The target is an ATP-binding protein from Chlorobiaceae, or possibly one domain of it: MTCSLSEITISADLEKLYLLNGFIVHYAEASGCDMTGINRVLLAVEEAFVNICRYAYPGHKGEVTVSCCLENGSLVVVFADKGIPFNMLSVPDPDISIGMDERSPGGLGIHFIRKLTSSVLYSRENGSNVLTLKFSCIRTTE

The starting minibinder is: QRFGFKFTDENYRDYLRLFVLVISTYLEEQGDTSLAELMRKPVSLFTPEERQEAFDVFESLAEKDPERIEEILRDLLDPSR

The two are predicted to dock like this:
């Protein structure tokens, strides 16, 4: 997967979500995503970033590089961090048959990433965690 | 509490994400952009007032159109899609 259009590097700090959101909204709007599509992208991106903030850099705040590009009509968002190896996608899907009021406090975030993306892939490359999210929120242009 | 949700300091972001998805999906279907700015804000950064606004809007929509809101919820929570 190659994403070469534009990128932002920010610290793994939740306050940076405003900067990340602005960066993502720019590409999602330019890519033709409607309001619902933009909100879905932002929520998936937020969950991915929150997990990186929580797990990638124990005891300190390292950097996260986020890249956006368009690939075959899909919006592609790639997160790269040099933290400790951690595959956030290894969390099992929640058992939603027991209802919302019986659900444990965690576990919905990865479900939402999978639900909101057309695909998601984790790899460990050259000392970096790399998470690739693809979204089919772009209007069809023929 | 139309759907039996129980909020804690640990799970409120999951519920807020769910509510934002439901609200934005429903309002998009209606062509209503009145809450677009709130729906774009990271839920991790919502103020208590913004959290309350999201809850109130969700409850209002669920009262107004319970069948459509329930359908949207089921679609969002179904892992098989």
């Amino acid at each position: 997967m190659t994403c070469s259009l534009s990128e932002i590097t920010i610290s793994a700090d939740l306050e940076k979500l405003y900067l990340l959101n602005g960066f993502i909204v720019h590409y999602a709007e330019a890519s033709g995503c409607d309001m619902t599509g933009i909100n879905r992208v932002l929520l998936a991106v937020e969950e991915a970033f929150v997990n990186i903030c929580r797990y990638a850099y124990p005891g300190h705040k390292g950097e996260v590089t986020v890249s956006c590009c368009l690939e075959n009509g899909s919006l592609v968002v790639v997160f790269a961090d040099k933290g400790i190896p951690f595959n956030m996608l290894s969390v099992p899907d929640p058992d939603i048959s027991i209802g919302m009021d019986e659900r444990s406090p965690g576990g919905l975030g990865i479900h939402f990433i999978r639900k909101l993306t057309s695909s998601v892939l984790y790899s460990r490359e050259n000392g970096s965690n790399v998470l690739t999210l693809k979204f089919s929120c772009i209007r069809t242009t023929e | 509490q139309r759907f039996g949700f129980k909020f804690t300091d640990e799970n409120y972001r999951d519920y807020l994400r769910l509510f934002v998805l439901v609200i934005s999906t429903y309002l998009e279907e209606q062509g209503d952009t009145s809450l677009a700015e709130l729906m774009r804000k990271p839920v991790s950064l919502f103020t208590p007032e913004e959290r309350q606004e999201a809850f109130d809007v969700f409850e209002s929509l669920a009262e107004k159109d319970p069948e459509r809101i329930e359908e949207i919820l089921r679609d969002l929570l179904d892992p098989s899609r």

All structures and effects on binding described here are computed, and none has been tested by experiment.

What happens when the starting binder, our first parent, receives D14→I, L18→Y and L76→Q? Predicted affinity is lower. I14 stays against target L108 and removes a negative charge near target E47, but the binder's new Y18 keeps only target F112, losing M100. Q76 trades a backbone hydrogen bond to target H111 for a bond to target R40. The whole pose shifts, so blame is hard to assign.

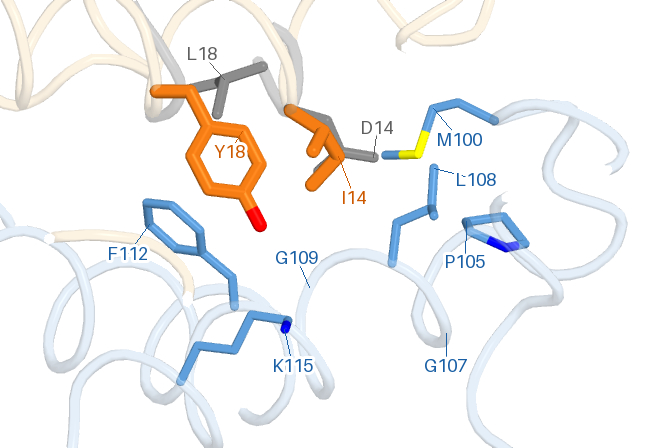
D14→I and L18→Y near target M100, L108 and F112, with old side chains gray, new ones orange and target residues blue. Dashes in these pictures mark polar contacts in a single prediction; only those that persist from model to model count as bonds in the text.

How does the same parent respond to L21→H, K41→I and L45→R? It is expected to become a much weaker binder. L21, in the first helix, lies against target L43, F112 and L116. Histidine loses F112 and is probably too polar for this hydrophobic patch. In the binder's loop, I41 gives up lysine's hydrogen bond to target Y18, although R45 forms a backbone bond to that residue.

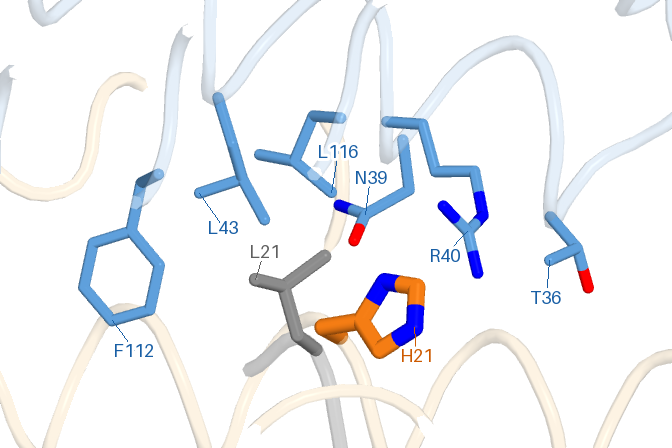
L21→H among target R40, L43, F112 and L116.

What about N11→D, M39→A and D75→E? By the model, this variant is less likely to bind. D11 loosens the contact with target P105, A39 only grazes the target as methionine did, and E75 keeps the backbone bond to target K115. Binder V20 also leaves target L43, but these small changes offer no clear explanation.

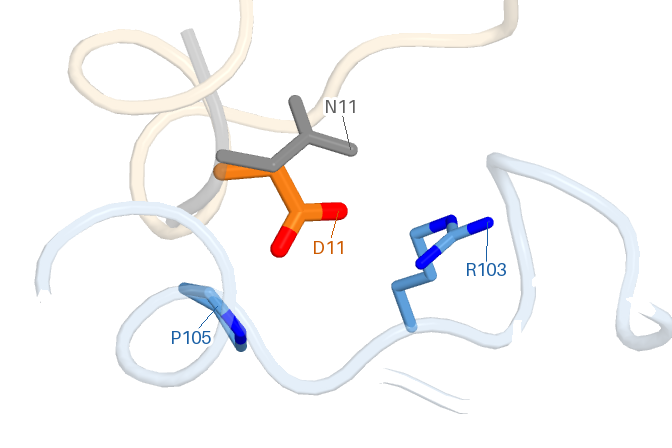
N11→D beside target R103 and P105.

Where does a step with D14→S, L27→M and E28→K lead? It leads to lower predicted affinity. S14 still meets target L108, and position 27 has no lasting contact either way. K28 turns repulsion from target D34 into a salt bridge, yet it loses target T36 and approaches the positive target R139. A new salt bridge does not guarantee a net gain.

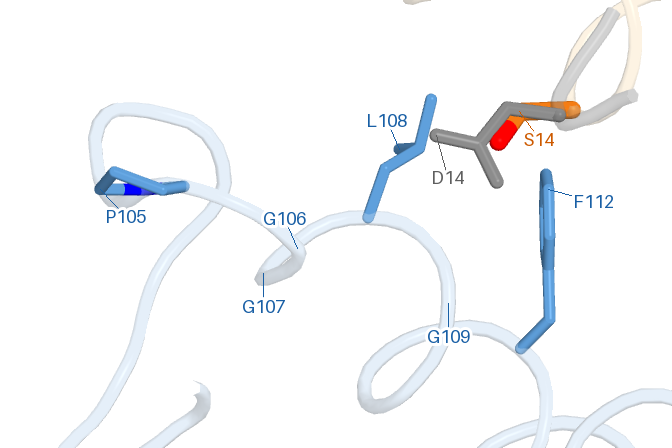
D14→S near target P105, L108 and F112.

What follows from R17→Q, E28→Q and A36→Q? The result is expected to be a stronger binder, and it becomes the parent with all three substitutions. Q28 keeps target M35 and T36 without placing a negative charge beside target D34, a plausible benefit. Q17 gives up arginine's salt bridge to target E47 but stays against F112, while Q36 only brushes target M35. The binder's tail also gains hydrogen bonds to target R114 and K115. No substitution can be credited alone.

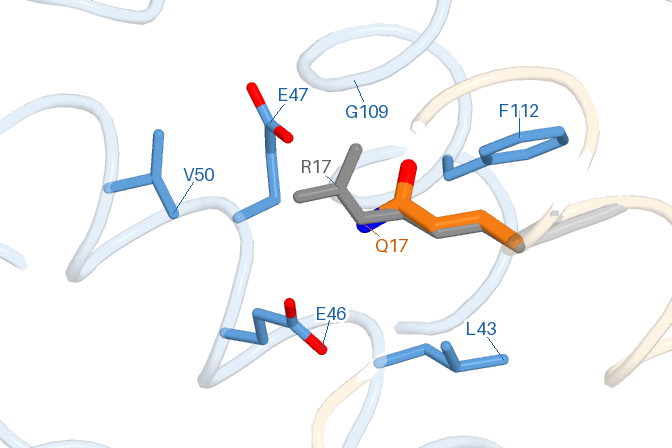
R17→Q near target E46, E47 and F112.

How does this new parent fare with N11→E, Q28→E and D78→E? Its predicted affinity falls. E28 restores the like-charge pairing with target D34. E78 loses the backbone bond to target K115, as does binder S80, and E11 makes only faint contact with target R103.

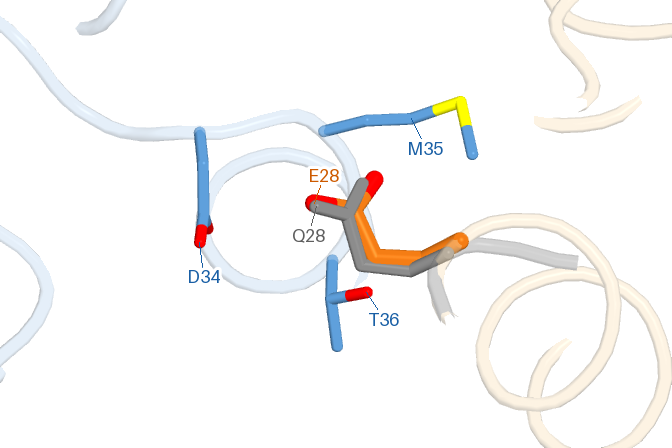
Q28→E beside target D34, M35 and T36.

And if Q28→E comes with Y15→D and L77→I? The model makes this variant less likely to bind than the parent. D15 exchanges contact with target M100 for a salt bridge to target R103, and I77 remains peripheral. E28 again sits near target D34, which suggests that an acid is unwelcome there, though neither step isolates it.

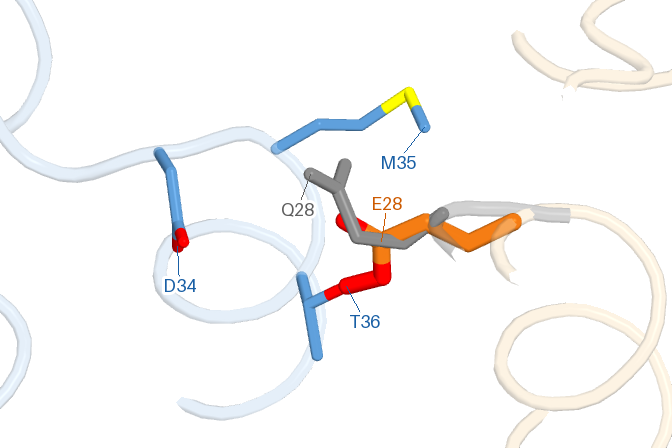
Q28→E with target D34, M35 and T36.

What do L21→V, K41→H and L45→K do together? They give what is expected to be a weaker binder. The smaller V21 still reaches target L43 and L116, so the clearer losses are in the loop. H41 lacks the hydrogen bond to target Y18, and K45 abandons the surface of target L17 and Y18, where leucine's nonpolar side chain seems better suited.

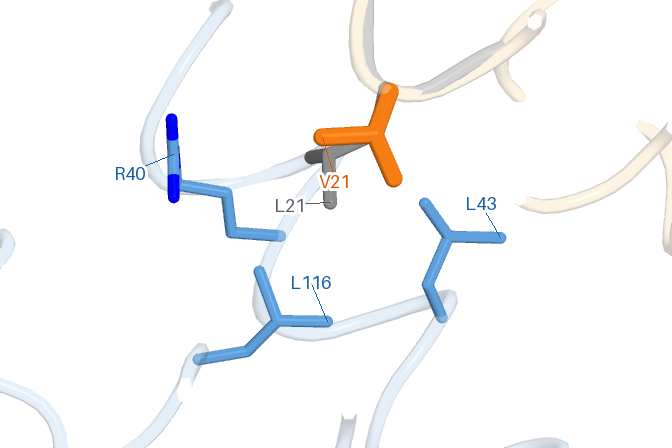
L21→V near target R40, L43 and L116.

What is the effect of L27→V, Q36→E and R81→W? Predicted affinity goes down. V27 makes no lasting contact, and E36 settles against target M35. At the binder's end, W81 leans on target K115 but loses arginine's hydrogen bonds to the backbone of target R114 and T117. The added nonpolar contact may not repay that loss.

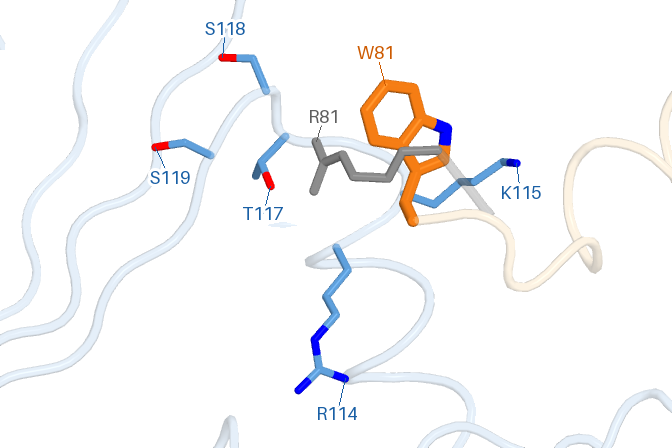
R81→W near target R114, K115 and T117.

What becomes of the parent with L21→D and Q36→R? It is far less likely to bind, by the model, which finds no reliable placement for it. There are therefore no new contacts to inspect. Since Q36 hardly engages the target, the likelier cause is the cost of burying aspartate's charge against target L43 and L116.

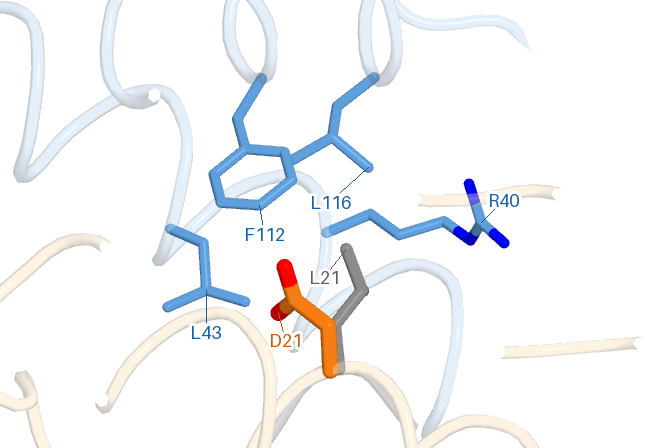
L21→D laid onto the parent's pose, near target L43, F112 and L116.

How do L21→M, Q28→K and K41→R compare with the parent? Predicted affinity is lower. M21 preserves the hydrophobic contacts and adds target F112, so the trouble may lie elsewhere. K28 loses target M35, and R41, despite keeping the positive charge, fails to retain the hydrogen bond to target Y18.

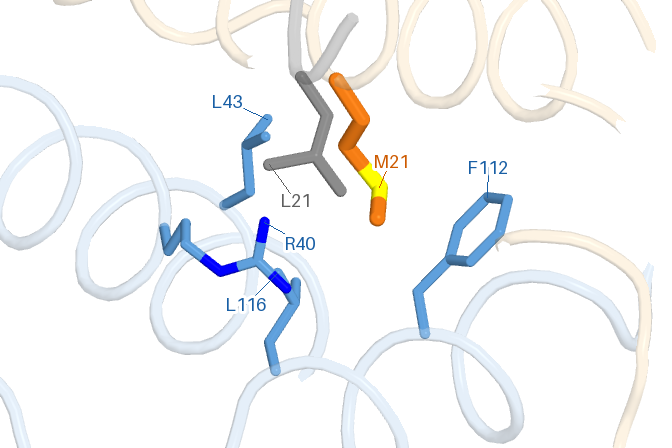
L21→M among target L43, F112 and L116.

What comes of S44→I, L76→Y and L77→Q? This combination is expected to bind more weakly. I44 keeps its backbone bond to target E46 and reaches target L14, but it has no hydroxyl for serine's side-chain bond to E46. Y76 rests against target R40 and loses the backbone bond to target H111, while Q77 only skims the surface.

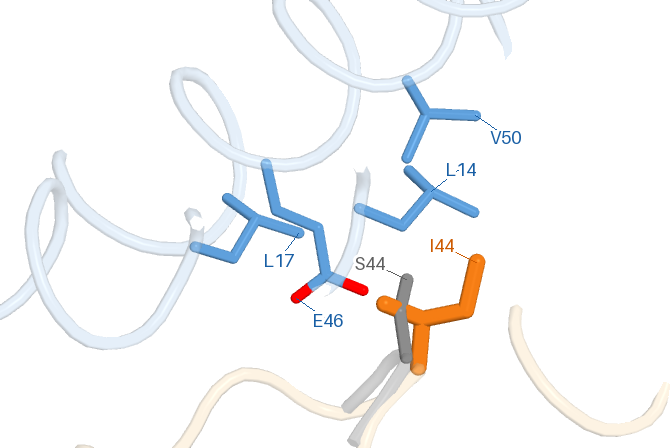
S44→I near target L14, L17 and E46.

How does a step with V43→I and D78→S turn out? Predicted affinity is higher, and both substitutions pass into the next parent. I43 keeps valine's backbone bond to target E46. S78 bonds to target K115 through its side chain, where aspartate used its backbone. Binder S80 now lies against target R114, while S80 and R81 lose their earlier hydrogen bonds. The tail may sit better this way, but the contacts do not settle which substitution helps.

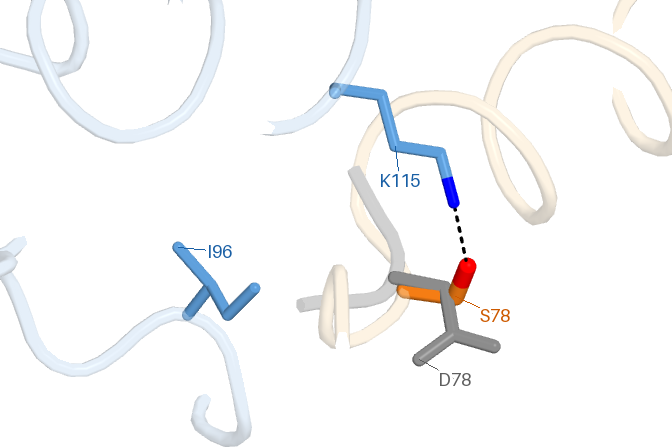
D78→S near target I96 and K115.

What happens to this parent with G4→K, T25→A and S44→A? It becomes less likely to bind, by the model. Position 4 stays clear of the target, and A25 loses only a glancing contact with target R40. A44, like isoleucine earlier, keeps the backbone bond to target E46 but loses the side-chain bond, suggesting that serine's hydroxyl matters.

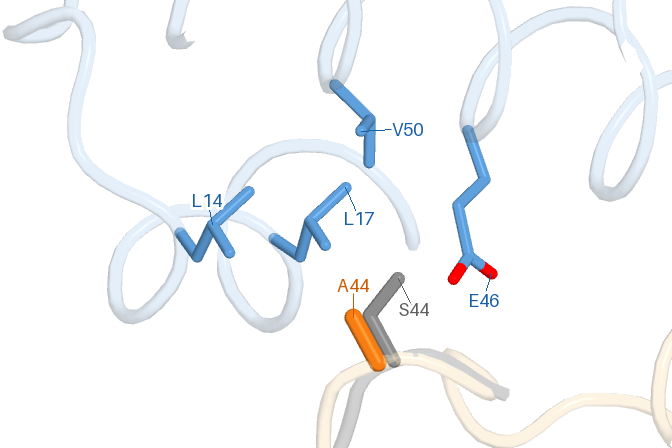
S44→A near target L14, L17 and E46.

What do N11→V and L76→T bring? Predicted affinity is much lower. V11 gains target P105, and T76 keeps the backbone bond to target H111 while adding F112. Elsewhere, binder R13 loses its salt bridge to target E46 and nears the positive target R54, although binder E10 pairs with R54. That rearrangement may cost something, but the contacts do not explain so large a drop.

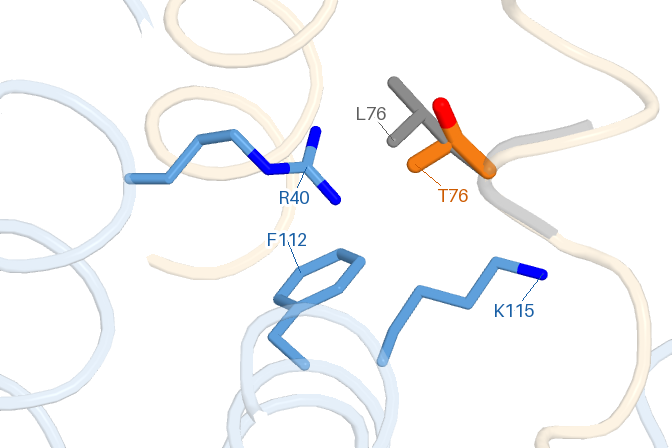
L76→T near target R40, F112 and K115.

What is the result of Y15→L and T25→A? Predicted affinity is about the same, and the parent is retained. L15 loses tyrosine's faint contacts with target M100 and R103, and A25 grazes target T36 instead of R40. Both positions are marginal in this parent, which may explain the tolerance. It also suggests that T25→A was not the main problem when combined with G4→K and S44→A.

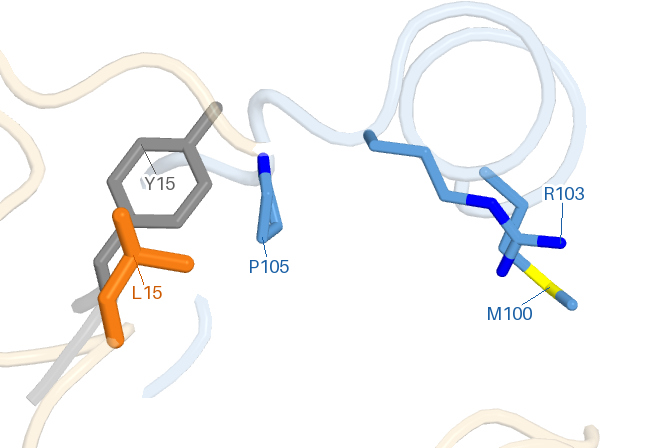
Y15→L near target M100, R103 and P105.

The best design overall carries R17→Q, E28→Q, A36→Q, V43→I and D78→S, and its interface is confidently predicted: QRFGFKFTDENYRDYLQLFVLVISTYLQEQGDTSLQELMRKPISLFTPEERQEAFDVFESLAEKDPERIEEILRDLLSPSR

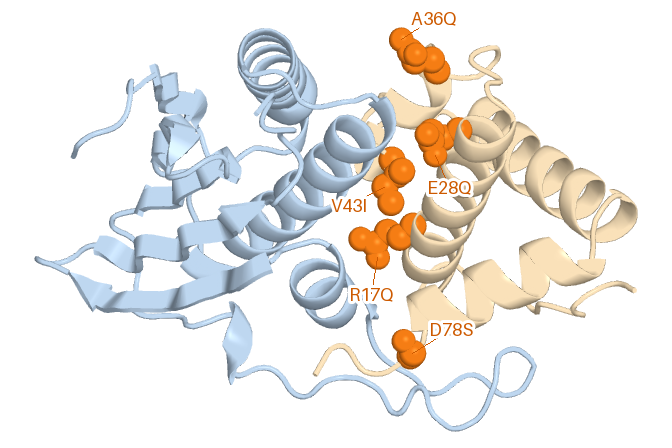
The final complex, with the target pale blue, the binder pale orange and side chains that differ from the start shown as orange spheres.

What, then, does this target want? The predictions favor nonpolar side chains at binder positions 18, 20 and 21, covering target L43, F112 and L116. Leucine is the best-supported choice at 21, where variants containing histidine or aspartate fare especially badly. Along the same helix, they favor R13 pairing with target E46 and E47, Q17 meeting target E47 and F112, and neutral glutamine at 28 over either charge.

In the binder's loop, the predictions favor keeping R40 paired with target E29, K41 by target Y18, and P42 and L45 against the surface around target L17. The backbone of I43 and S44, together with the serine hydroxyl, holds target E46. Near the binder's end, they favor leucine at 76, with its backbone bond to target H111, and a small polar side chain at 78 for target K115.

Since substitutions always came in groups, these preferences are inferences. They argue against burying charge in the hydrophobic patch, placing an acid beside target D34, and trading established hydrogen bonds for extra bulk.